Designing a minibinder against a conserved expressed protein from Alphaproteobacteria

The target sequence: MAHADIFNAIYTNKVWGNGSGEGSAEELTRDYRKFLHNFLRANHIRSVVDLGCGDWQFSRHMDWSGIEYCGIDVSSVVLETTRNFSAPNIRFQEMNGIEGELPSADLLICKDVVQHWSNTDILQLFPKLPRFRLALITNAFHPAITENQDIVTGDFRPLNLLAKPFDIKGSYIYCFMAGEPKGVFLWSRGD

The starting binder: MTKEELDKLAKEKYEEFLKAAKEEGAIEVVEKLIPLPNGLVAIIINYIFKDGKVESPNAQVVKL

Computed backbone of the complex, before any changes:
């Protein structure tokens, strides 16, 4: 599929350096990992879908005990090594998360993914969110953006999910620096 | 949700998080409440340290 070809080429040619790029490096994700650890416990998360799990650079440092984790990526190339982290409660699935039907879980994690998607592809994610009680969508974030630049999927730009053309109810609850400004957007199903 | 219910929740969670933050060496916490659909509230706690650094928040979604 076209998205698989794009992201497989990115990984094969090391366009983002080693694996999922600098935004996933251990020291750049330390603050995010602390936030996520506390979030998982405070909200009693027992199941996670991680859309765009990549090479698992930050995720390998998380304590997933007691959580049923499903990592999803469209790239067979990146998953070739990421599957080595499999465990009884940790599985990985090759899938186009835009076109496919996502598994249900307490929490969707989607970190450093949608900043690489066209506006049209991002809009296709929002109807899937009700499969989850909560969603944390993390992106390169500029709050002054009032209209999001469109891109070809596989490219990059910062986002503001509260700005045009997106019409999604939610809030950026946490902003941090990881080579660039990042924002964590919280969406809730309301139950 | 009523203002009274929100104020009570805010006070209870603030005191809980302030205790935890001081155990981690923070000097102050900043609490923010974000209303969500169907009576849910996201409670966001940021820890403030002596040098003005704001550490990653704790965030909890609760129902009134």
């Amino acid at each position: 599929m076209a998205h698989a070809d794009i992201f497989n080429a990115i990984y094969t040619n090391k366009v983002w350096g080693n694996g999922s790029g600098e935004g996933s490096a251990e020291e750049l994700t330390r603050d995010y990992r602390k936030f996520l650890h506390n979030f998982l416990r405070a909200n009693h998360i027992r199941s996670v879908v991680d859309l765009g799990c990549g090479d698992w650079q930050f995720s390998r440092h998380m304590d997933w005990s007691g959580i049923e984790y499903c990592g999803i990526d469209v790239s067979s190339v990146v998953l070739e090594t990421t599957r080595n982290f499999s465990a009884p409660n940790i599985r990985f699935q090759e899938m186009n998360g835009i076109e496919g039907e996502l598994p249900s879980a307490d929490l969707l994690i989607c970190k450093d993914v949608v900043q690489h998607w066209s506006n049209t592809d991002i809009l296709q994610l929002f109807p899937k969110l009700p499969r989850f009680r909560l969603a944390l969508i993390t992106n390169a974030f500029h709050p002054a953006i009032t209209e999001n630049q469109d891109i070809v999927t596989g490219d990059f730009r910062p986002l503001n999910l509260l700005a045009k053309p997106f019409d999604i109810k939610g809030s950026y609850i946490y902003c941090f620096m990881a080579g660039e400004p990042k924002g964590v957007f919280l969406w809730s199903r309301g139950d | 949700m009523t203002k009274e219910e929100l104020d009570k929740l805010a006070k209870e969670k603030y005191e809980e998080f302030l205790k935890a933050a001081k155990e981690e060496g923070a000097i102050e916490v900043v609490e923010k409440l974000i209303p969500l659909p169907n009576g849910l509230v996201a409670i966001i706690i940021n820890y403030i340290f002596k040098d003005g650094k704001v550490e990653s928040p704790n965030a909890q979604v609760v129902k009134l």

The site combines a helical face of the target, including Asp31, Lys34, Phe35, Asn38, Phe39, Ala42 and Asn43, with strand residues such as Ile173, Tyr174 and Ser188 and a loop containing Gly190. The binder meets it mainly through three strands. All structures here are predictions, and the binding outcomes are computed from their interfaces, not measured.

What does I44W do in the binder's second strand? It gives a far poorer predicted binder. Ile44 rests against the target's Ile173, whereas the tryptophan variant cannot be placed reliably. The large ring probably needs more room than this hydrophobic contact offers.

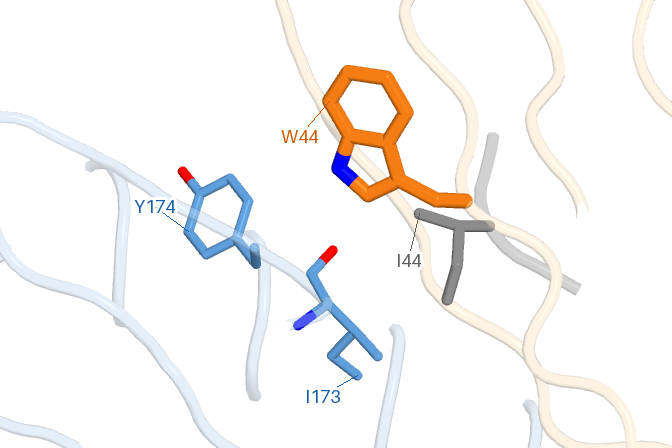
I44W beside target Ile173 and Tyr174, with the old side chain gray, the new one orange and target residues blue. Each close-up shows one of several predicted models, with close polar atoms joined by dashes; only those that persist from model to model count as bonds in the text.

How about I44Q together with E55A? Predicted binding is again much poorer, and no dependable complex emerges. Glutamine puts a polar group by the target's Ile173, while alanine cannot make the salt bridge from third-strand Glu55 to the target's Lys34. Either substitution could be responsible.

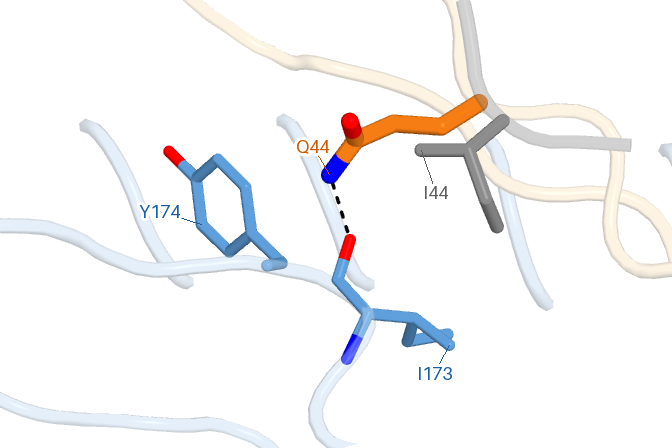
I44Q near target Ile173 and Tyr174.

What follows from A59Q in the third strand? This is a better predicted binder and becomes the best design so far. Like alanine, glutamine touches the target's Phe39 and makes a backbone hydrogen bond to Asn43, but it also reaches Phe35 and Ile173 and hydrogen-bonds to Phe39's backbone. That reach may help in this setting, though other contacts shift too, including a new salt bridge from binder Lys53 to target Asp31.

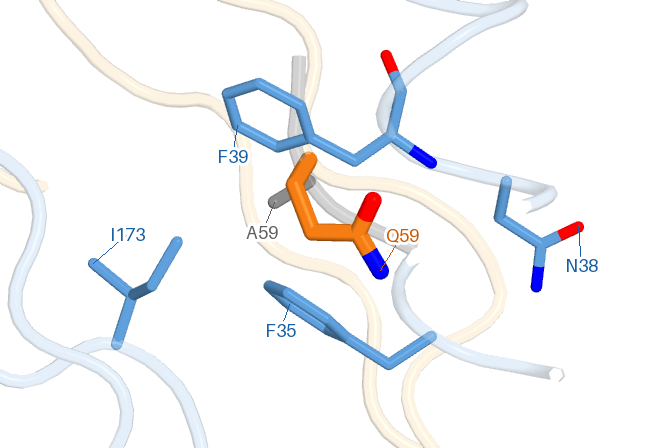
A59Q among target Phe35, Asn38, Phe39 and Ile173.

What happens with L40E in the second strand and P57I in the third? The pair makes a far better predicted binder, and both are kept. Glu40 retains leucine's contact with the target's Gly190 and adds a hydrogen bond to Ser188. Where Pro57 only grazed the target's Asn38, Ile57 forms a backbone hydrogen bond with it, perhaps because isoleucine has the backbone NH that proline lacks. Neither can be credited alone.

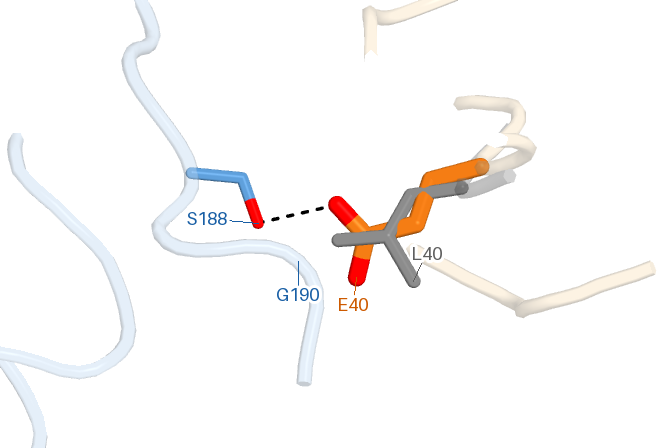
L40E beside target Ser188 and Gly190.

Now, what of Q60R? The predicted binder is much poorer. Gln60, in the third strand, lies against the target's Ala42, while arginine only skims Ala42 and Asn43. Looser packing may contribute, but it hardly explains so large a drop.

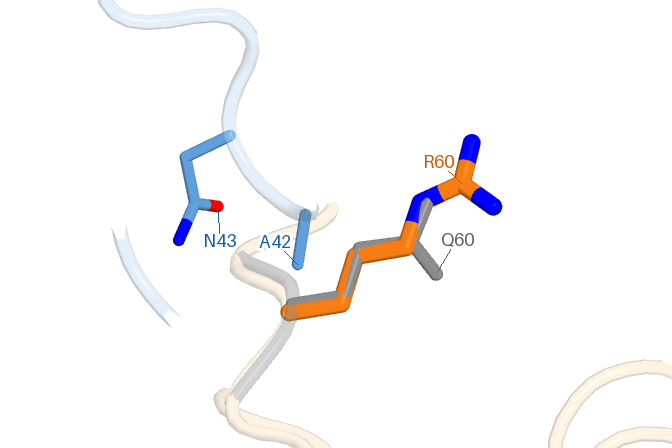
Q60R near target Ala42 and Asn43.

What if E40R reverses the charge at binder position 40? It yields a far poorer predicted binder with no trustworthy placement. Glu40 accepts a hydrogen bond from the target's Ser188 and sits against Gly190. Arginine's side chain is a donor, and it may also be too long for a spot that accommodates leucine or glutamate.

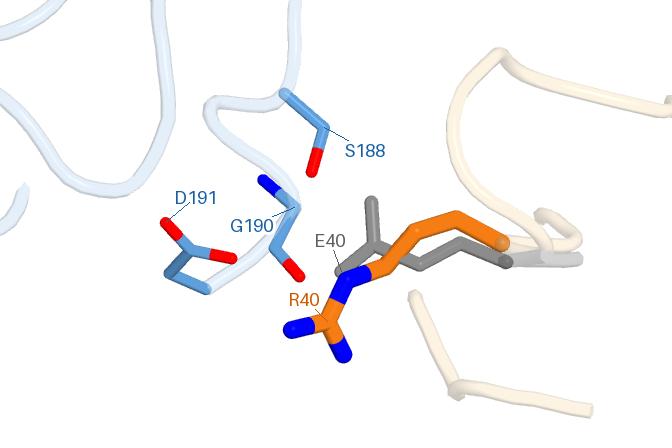
E40R with target Ser188, Gly190 and Asp191.

And a charge reversal in the third strand, E55R? This too is a much poorer predicted binder, with its position on the target unresolved. Glu55 lies near the like-charged target Asp31 but forms a salt bridge with Lys34. Arginine would repel that lysine, which suggests that pairing with Lys34 matters more than avoiding Asp31.

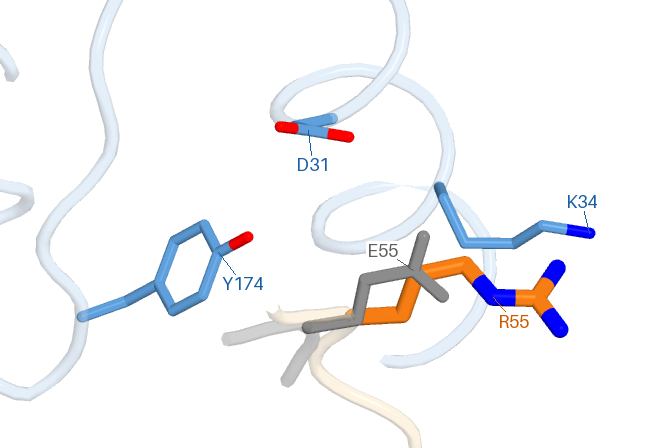
E55R among target Asp31, Lys34 and Tyr174.

What does removing a side chain with S56G do? A poorer predicted binder results. Ser56, in the third strand, nestles against the target's Tyr174. Glycine gives up that contact and makes a backbone hydrogen bond to the target's Asn38. The lost packing, or glycine's flexibility within a strand, probably outweighs the new bond.

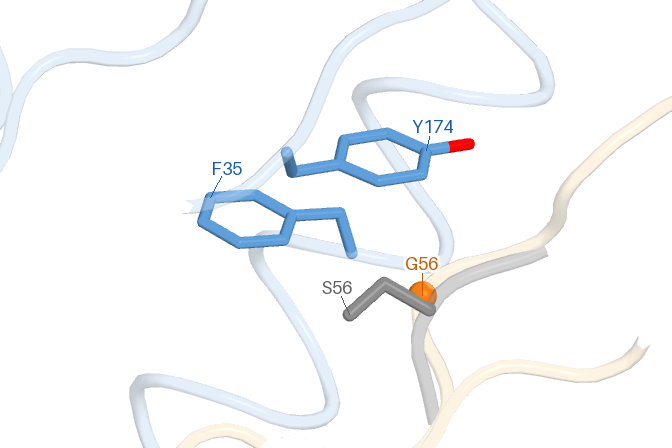
S56G next to target Phe35 and Tyr174.

How does K63M fare, near the binder's C-terminus? It is a far poorer predicted binder, lacking a convincing docked structure. Lys63 hydrogen-bonds to the backbone of the target's Gly190. Methionine has similar length but no amino group to donate that bond, so the polar tip seems important.

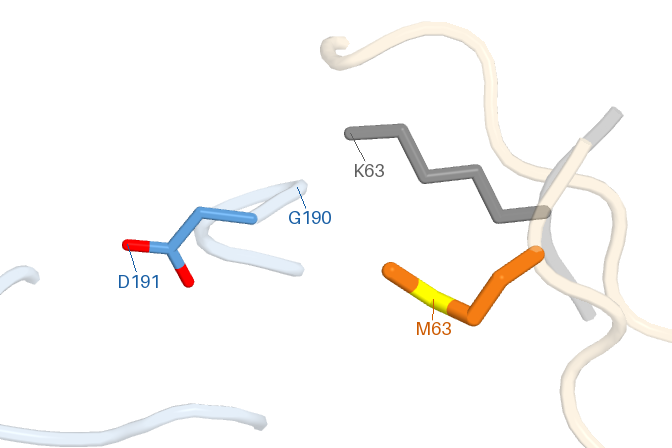
K63M, overlaid on the earlier design's pose, near target Gly190 and Asp191.

What about a ring at binder position 56, with S56H? Predicted binding becomes much poorer, and the complex is uncertain. Histidine may be too bulky for serine's place against the target's Tyr174. Taken with the glycine result, this suggests that a small side chain suits the position better than a large one or none.

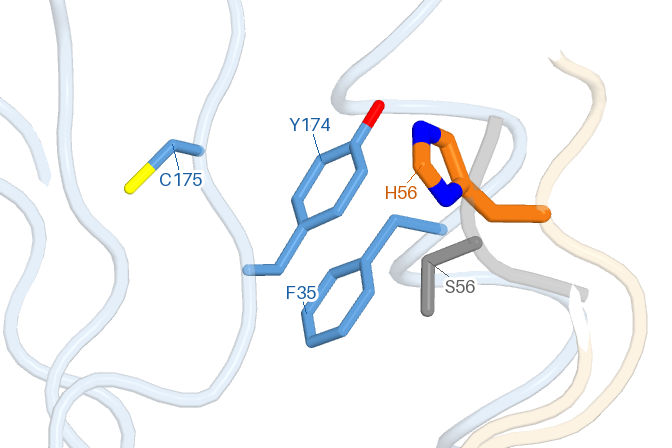
S56H beside target Phe35, Tyr174 and Cys175.

Where do I34N and E55F lead together? They give a far poorer predicted binder that finds no reliable fit. In the best design so far, first-strand Ile34 touches the target's Ile173, and Glu55 pairs with the target's Lys34. Asparagine makes a hydrophobic partner polar and phenylalanine removes the charge, but their effects cannot be separated.

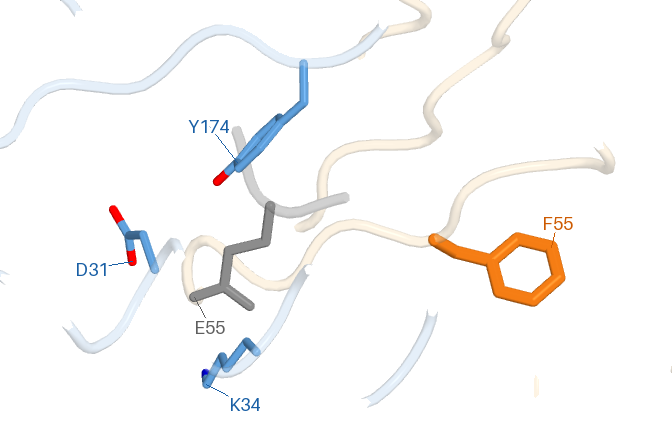
E55F, overlaid on the earlier design's pose, with target Asp31, Lys34 and Tyr174.

What happens when Q59A restores the original alanine? The result is a better predicted binder, so alanine is carried forward. It keeps the backbone hydrogen bond to the target's Asn43 and sheds glutamine's contacts with Phe35, Phe39 and Ile173, while binder Ser56 now meets Phe35. Why should both directions help? L40E and P57I have arrived in between, so the preferred side chain may depend on the surrounding interface.

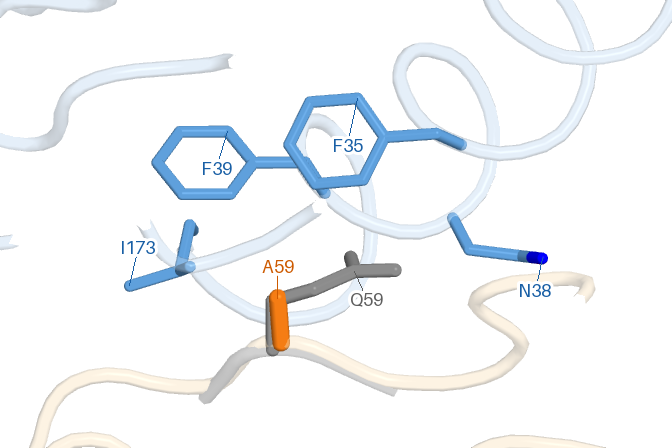
Q59A among target Phe35, Asn38, Phe39 and Ile173.

What does V30E bring to the first strand? Predicted binding is essentially unchanged, and Val30 stays. Neither valine nor glutamate makes a consistent target contact, which probably explains the tolerance. Binder Ser56 gains a backbone hydrogen bond to the target's Asn38, without evident benefit.

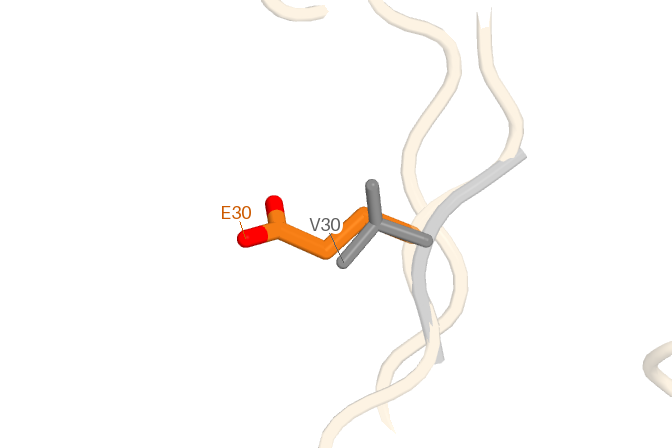
V30E, with no target residue close enough to draw.

And N58L, in the third strand? It makes a better predicted binder and becomes the best design so far. Both side chains merely brush the target's Ala42. Binder Ser56 gains the backbone bond to the target's Asn38, but that also appeared with V30E, so the contacts do not explain the improvement. Leucine may simply suit a strand better than asparagine does.

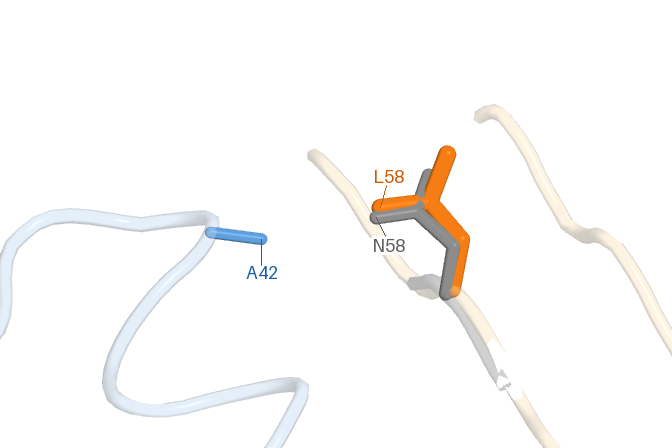
N58L near target Ala42.

What comes of I57Y next door? The design is a poorer predicted binder. Tyrosine preserves isoleucine's backbone hydrogen bond to the target's Asn38 and adds packing and a hydrogen bond with Lys34. Those gains do not explain the decline, though the ring might disturb the lysine's pairing with binder Glu55.

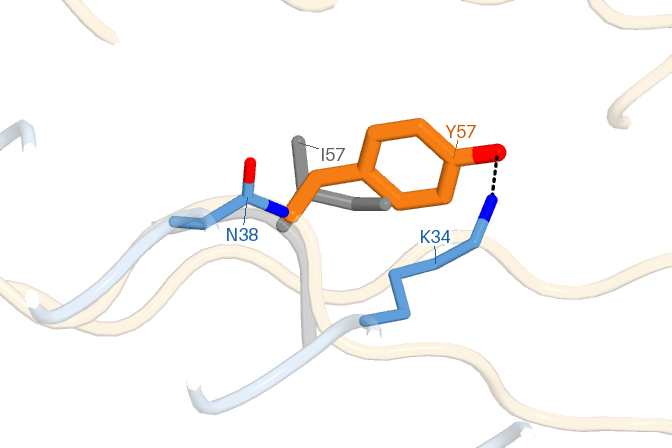
I57Y beside target Lys34 and Asn38.

The best design overall carries L40E, P57I and N58L, with Ala59 restored. It is a far better predicted binder than the start, and its interface is modelled with confidence.

Its sequence: MTKEELDKLAKEKYEEFLKAAKEEGAIEVVEKLIPLPNGEVAIIINYIFKDGKVESILAQVVKL

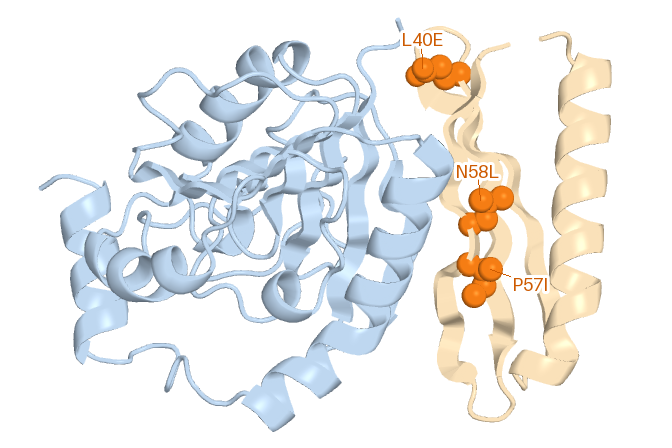
The final complex, with the target pale blue, the binder pale orange and side chains that differ from the start as orange spheres.

So what does this target want? The predictions favor a binder strand that makes backbone hydrogen bonds to the target's Tyr174, Asn38 and Asn43 through positions 54, 56, 57, 59 and 61. Along that strand they favor small Ser56 against the target's Phe35 and Tyr174, Ile57, Leu58, a compact Ala59 in the final setting, and Gln60 on the target's Ala42. Medium-sized hydrophobic side chains cover the target's Ile173, from binder Ile44 and Ile34, although position 34 is never tested alone. The favored polar partners are binder Glu40 for target Ser188, Glu55 for Lys34, and Lys63 for the Gly190 backbone.

The predictions argue against the rings tried at binder positions 44, 56 and 57, glycine at 56, arginine at 40, 55 or 60, and losing the amino group at 63. Here, side chains that match the local space and charge appear to serve better than those that simply touch more of the target.